Side-chain variants of a minibinder against a Streptomycetaceae carrier domain

A binder at this site must cover nonpolar side chains on a largely helical surface while accommodating the serine and acidic residues among them, which give up water only at a cost. The target is a carrier domain-containing protein from Streptomycetaceae, possibly a single domain of it, and the binder has 63 residues and meets it with two helices.

Target sequence: MTPTEESLTALWTQALGAAPESVDTEFFAAGGTSLALVQLLAGVEDAWGVELPLDRLFAEGFSVRGAAAALDESLLGGLSAEELEVLQAELDGMSEDEVSALLGDAEAPSGQQA

Starting binder: SNNMTPAEKDLLRRMITKVLRGLARAIDRWEREYAREGKESTRQPIIAAKEFRDDLVEIKAGL

Structure prediction before any mutation:
């Protein structure tokens, strides 16, 4: 189970009142209600700051696996494929020392609190 | 539950309204795709999304 799937499983469990049997368990088939789904969507937005794409989830089914895939893609979708290729090419042309200097060398993310 | 405070009801109404706006956009997009290309694969998601929308409208009206 991926870290995203682990976090979503917690939200699924809260909305359903019980852990889903697997990451492939469909939300409504497991007894999920429309109200519970609204609360789940709000929890996802609170946790990740993005909305789950309902169109994709309705097309593919509402499961932890499907939602995690959509979330991961939404988080990566801030960079286009062209932007990712440019960034990769620039990094490939840099030495390890240059990459470390650019990235702040082992610096923890700013604003994170324990 | 029927024991929600007015503030909790108001928050839930706003959450439901936000979801309804997203659903309307998705349904509109799928219906246009269906009209243009005849993709049968969009038929079931449209039906399911409209049922969810109708449920939410009813829930919101009862708050």

All structures and outcomes here are computed predictions, and none is a measurement. Each trial makes one mutation in the parent sequence, meaning the best design so far, which changes only where stated. Mutations always refer to the binder.

Trial 1. W30->F yields a binder predicted to grip the target more firmly than the parent sequence does. On helix 1, tryptophan lies against target D55 and F58, while phenylalanine keeps both and also reaches A59. The smaller ring may settle more easily onto this patch. F30 is carried forward.

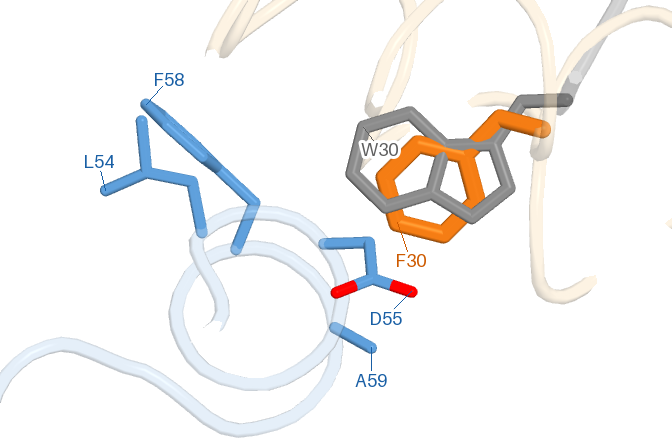
W30->F beside target L54, D55, F58 and A59, with the old side chain in gray, the new one in orange and target residues in blue. These views use one predicted model apiece and draw its polar contacts as dashes; the text goes by what most predictions agree on, which may be fewer bonds.

Trial 2. D55->E in the binder is expected to lower affinity. Either acid hydrogen-bonds from helix 2 to target S34, but binder L12, P45 and A49 lose touch with target L35, A59 and F58, respectively, while binder F52 gains target F28. Keeping the bond with a longer side chain may displace the binder.

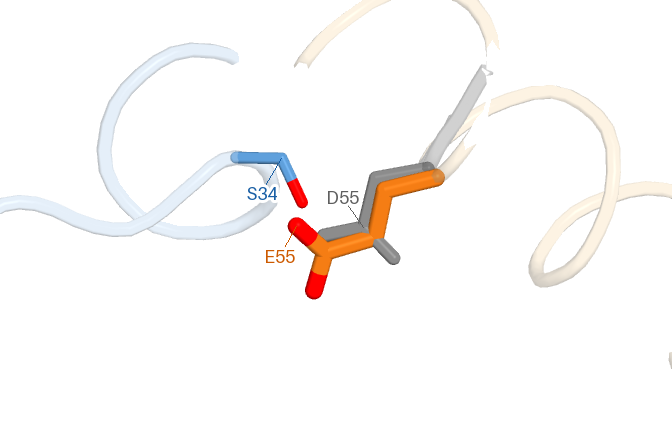
D55->E near target S34, with the old binder laid onto the new pose.

Trial 3. I59->W is flagged for a large predicted loss of affinity. The helix 2 isoleucine only grazes target S34 and L35, and the tryptophan variant cannot be placed reliably on the target. A light contact may still leave too little room for an indole.

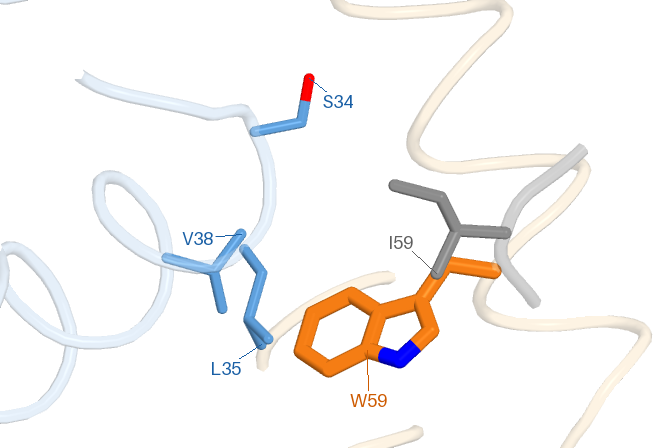
I59->W with target S34, L35 and V38.

Trial 4. Relative to the parent sequence, A49->E greatly weakens the modelled association. This helix 2 alanine rests against target F58, and with glutamate no dependable binding geometry emerges. A carboxylate would probably shed water here without finding a polar partner.

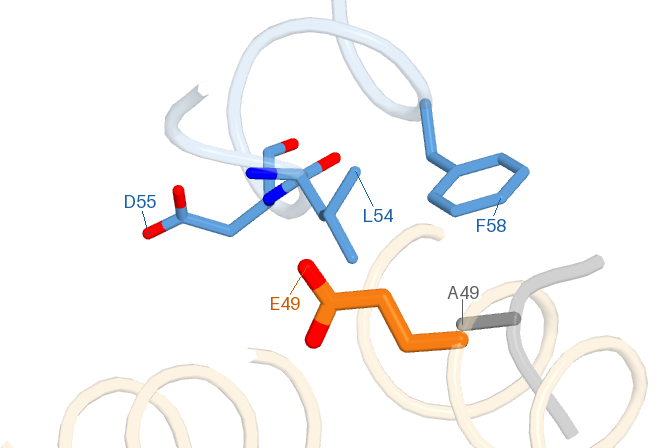
A49->E with target L54, D55 and F58.

Trial 5. R29->H yields a binder predicted to hold the target less firmly. Histidine still touches target D55 from helix 1, but arginine's salt bridge is gone, as expected of a shorter, mostly neutral side chain. A new contact between binder F52 and target F28 apparently does not compensate.

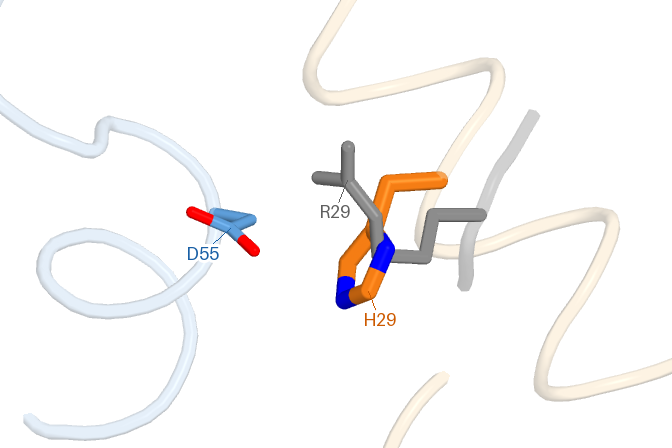
R29->H beside target D55.

Trial 6. L23->Y is expected to lower affinity sharply. Leucine extends from helix 1 onto target L54 and F58, whereas the tyrosine variant has no well-defined placement. This nonpolar patch may suit neither the rigid ring nor its hydroxyl.

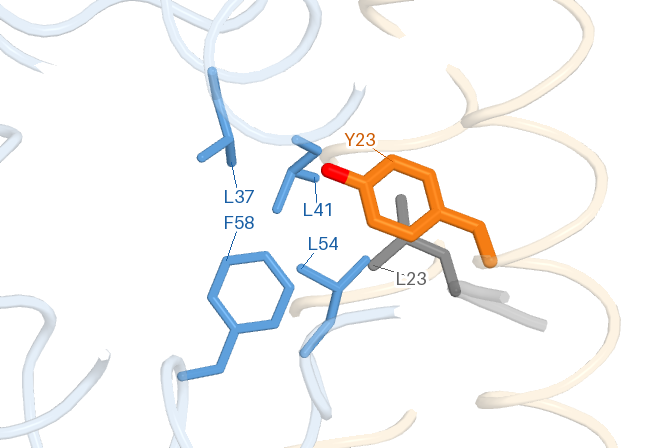
L23->Y with target L37, L41, L54 and F58.

Trial 7. A26->G is flagged for a steep drop in predicted affinity. The helix 1 alanine sits against target L54 and D55, and with glycine the arrangement of the complex becomes uncertain. Removing the methyl group plausibly costs both packing and helix stability.

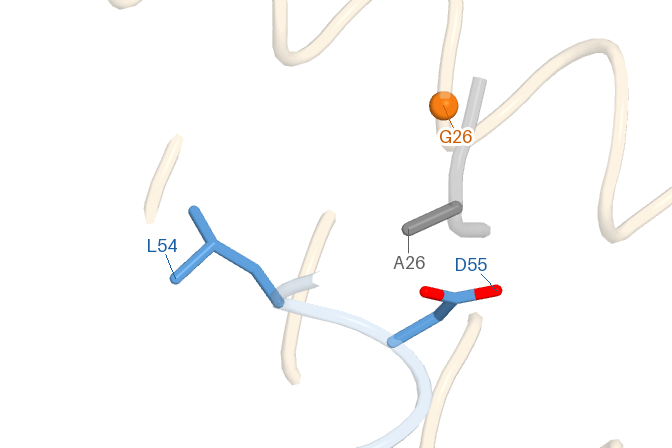
A26->G beside target L54 and D55.

Trial 8. Relative to the parent sequence, L23->R severely weakens the computed association. Leucine's fit against target L54 and F58 gives way to a model too uncertain to interpret. Together with tyrosine, this suggests that larger, more polar side chains are unwelcome here.

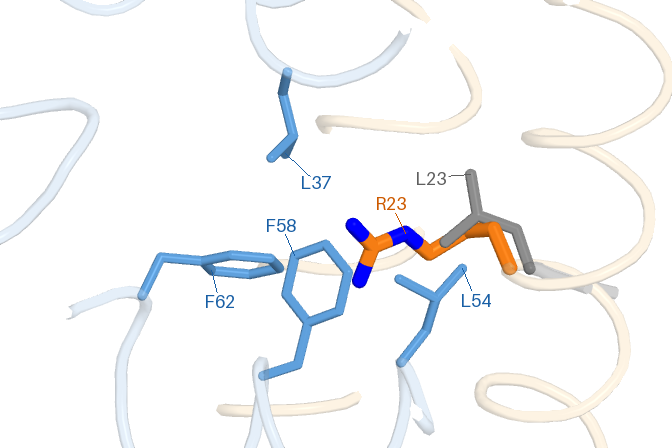
L23->R laid onto the earlier design's pose, with target L37, L54, F58 and F62.

Trial 9. F52->V yields a binder with a firmer predicted grip. From helix 2, phenylalanine meets target S34, L37, V38 and F58. Valine keeps S34 and F58, gives up L37 and V38, and adds target F28. Less bulk may let the helix seat more comfortably. V52 joins the parent sequence.

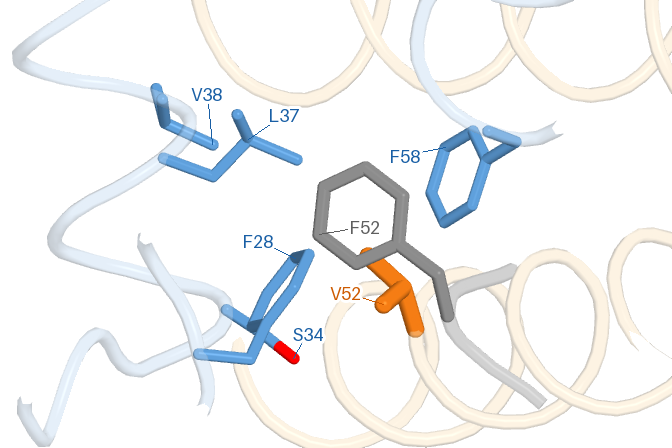
F52->V with target F28, S34, L37, V38 and F58.

Trial 10. F30->K is expected to leave affinity about intact. Lysine stays against target D55 but loses the ring's contacts with F58 and A59. A positive charge near the aspartate might offset that loss, although no salt bridge is modelled. F30 is retained.

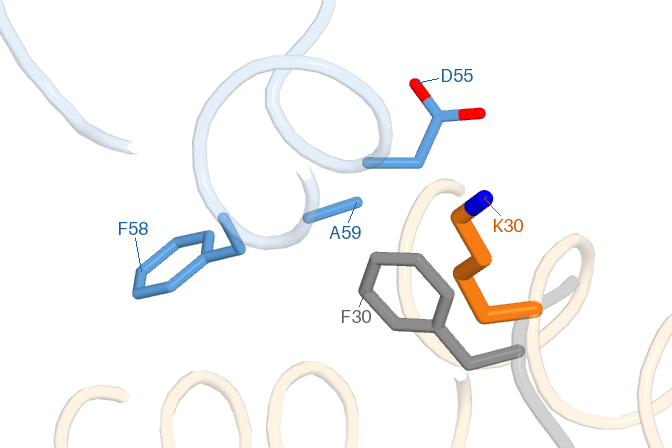
F30->K with target D55, F58 and A59.

Trial 11. I16->Y is flagged for a large loss of modelled affinity. Tyrosine keeps this helix 1 position's contact with target V38 and adds target L35, which binder L12 no longer touches. The ring may intrude on its neighbour's packing.

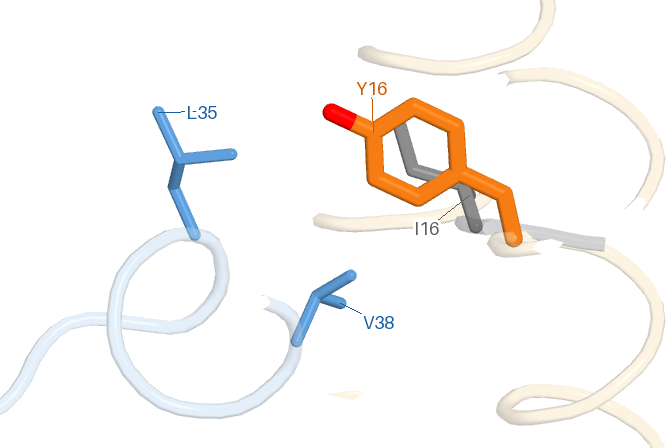
I16->Y beside target L35 and V38.

Trial 12. Relative to the parent sequence, P45->L strengthens the predicted association. Both residues lie against target F58 and A59, so the contacts alone do not explain the gain. Leucine may cover that patch more closely, or steady helix 2 by supplying the backbone NH that proline lacks. L45 is carried forward.

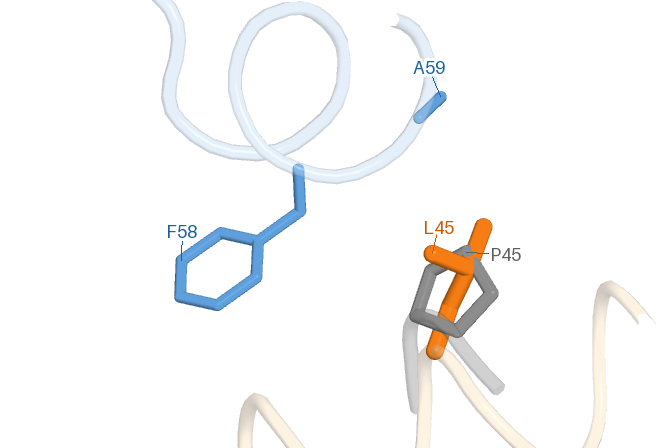
P45->L beside target F58 and A59.

Trial 13. A49->E, now in a parent sequence containing V52 and L45, yields a binder predicted to grip far less firmly. Glutamate touches target F58 as alanine does, but binder F30 loses that ring. Placing a charge against an aromatic surface again seems the likely cost.

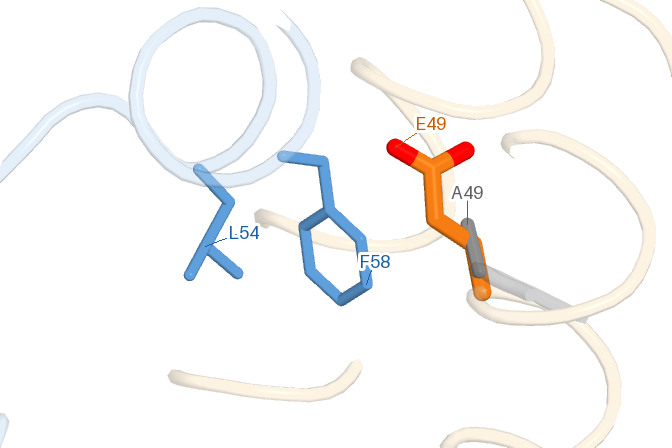
A49->E beside target L54 and F58.

Trial 14. A26->W is expected to reduce affinity greatly. Alanine fits against target L54 and D55, while tryptophan gives no trustworthy model of the complex. The indole probably exceeds the space between helix 1 and the target.

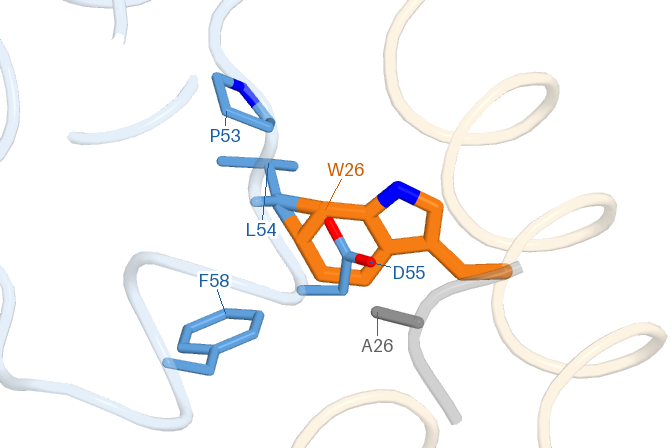
A26->W with target P53, L54, D55 and F58.

Trial 15. M15->D is flagged for a predicted gain in affinity. Methionine on helix 1 touches target V38 and A42, and aspartate keeps only A42. The contacts offer no clear reason why the shorter, charged residue is favored. D15 enters the parent sequence.

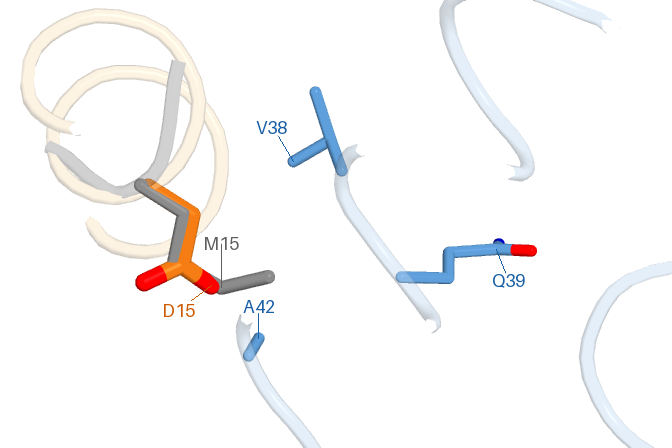
M15->D with target V38, Q39 and A42.

Trial 16. Relative to the parent sequence, L56->M greatly weakens the modelled association. Methionine retains target S34 and V38 and adds L37, but binder L45 loses target F58 and binder V52 loses target S34. The longer, unbranched chain may disturb how helix 2 lies on the target.

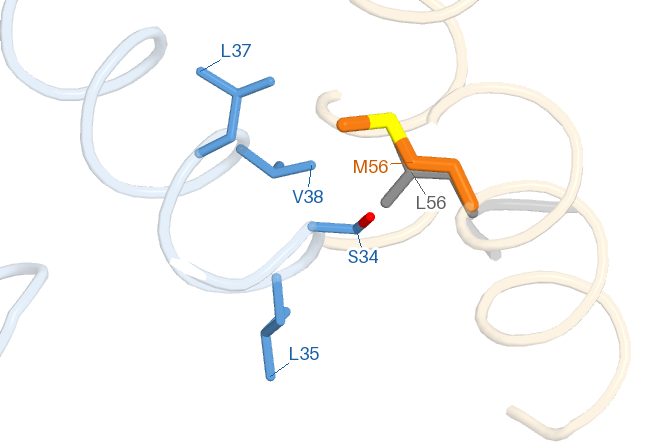
L56->M with target S34, L35, L37 and V38.

Trial 17. A26->N yields a binder with a far looser predicted grip. Asparagine still meets target L54 and D55, yet binder F30, A49 and V52 part from target A59, F58 and S34, respectively. Even modest polar bulk here seems to unsettle both helices.

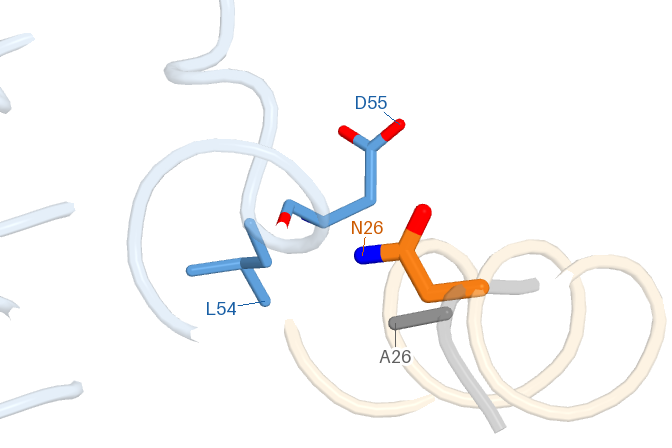
A26->N beside target L54 and D55.

Trial 18. T17->I is expected to leave affinity essentially unchanged. Neither residue makes lasting contact with the target from this helix 1 position, which probably explains the tolerance. T17 stays.

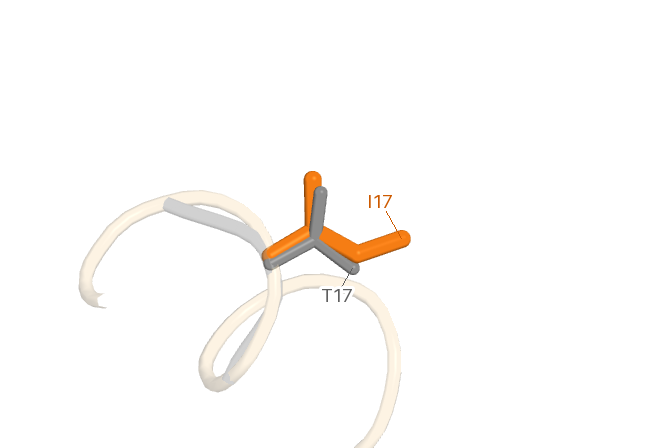
T17->I, with no target residue close enough to be drawn.

Trial 19. A49->F is flagged as roughly neutral for predicted affinity. The ring trades alanine's contact with target F58 for F28, L54 and F62. Binder R29 and E33 gain target F58, and binder F30 gains target L57, while binder L12, I16 and L23 lose target L35, V38 and F58, respectively. These changes appear to cancel, suggesting that glutamate's penalty here comes from charge more than size. A49 is kept.

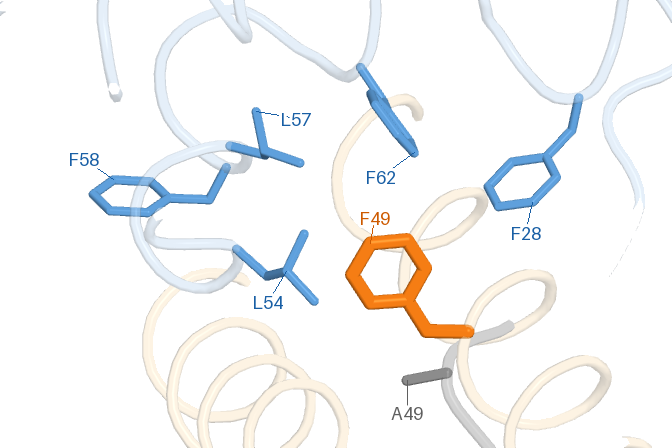
A49->F with target F28, L54, L57, F58 and F62.

The highest-ranked variant combines W30->F, F52->V, P45->L and M15->D. It has a confidently modelled interface and is predicted to bind far better than the starting binder.

Final sequence: SNNMTPAEKDLLRRDITKVLRGLARAIDRFEREYAREGKESTRQLIIAAKEVRDDLVEIKAGL

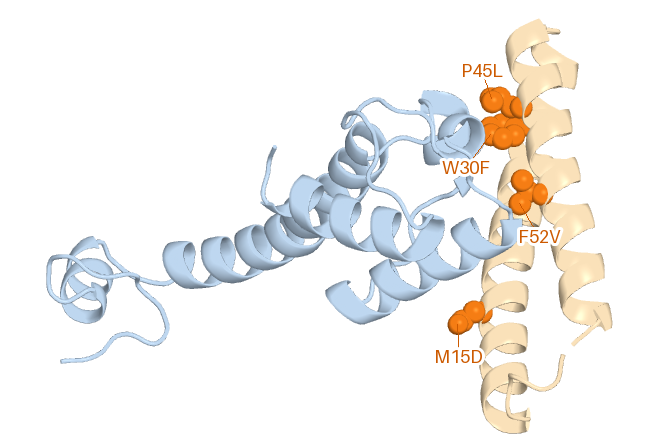
The whole final complex, with the target in pale blue, the binder in pale orange and side chains that differ from the start as orange spheres.

The predictions favor closely fitted nonpolar side chains over two parts of the target. Binder L23, A26, F30, L45, A48, A49 and V52 cover the region around target L54, F58 and A59, while binder L12, I16, V19 and L56 cover target L35, V38 and L41. Polar contacts complete the interface: binder K18 and R29 form salt bridges with target E45 and D55, respectively, and binder D55 hydrogen-bonds to target S34. The roles of binder L12, K18, V19 and A48 rest on modelled contacts alone.

Among the binder residues compared, the predictions prefer alanine at 26, leucine at 23, 45 and 56, isoleucine at 16, valine at 52, arginine at 29, and aspartate at 15 and 55. Position 30 favors phenylalanine over tryptophan and also accepts lysine, while position 49 accepts alanine or phenylalanine. The predictions argue against negative charge at 49, larger polar residues at 23, bulky aromatics at 16 or 59, longer side chains at 55 or 56, and either shrinking or enlarging residue 26. Throughout, how a side chain fits alongside its neighbours appears to matter more than how many target residues it reaches.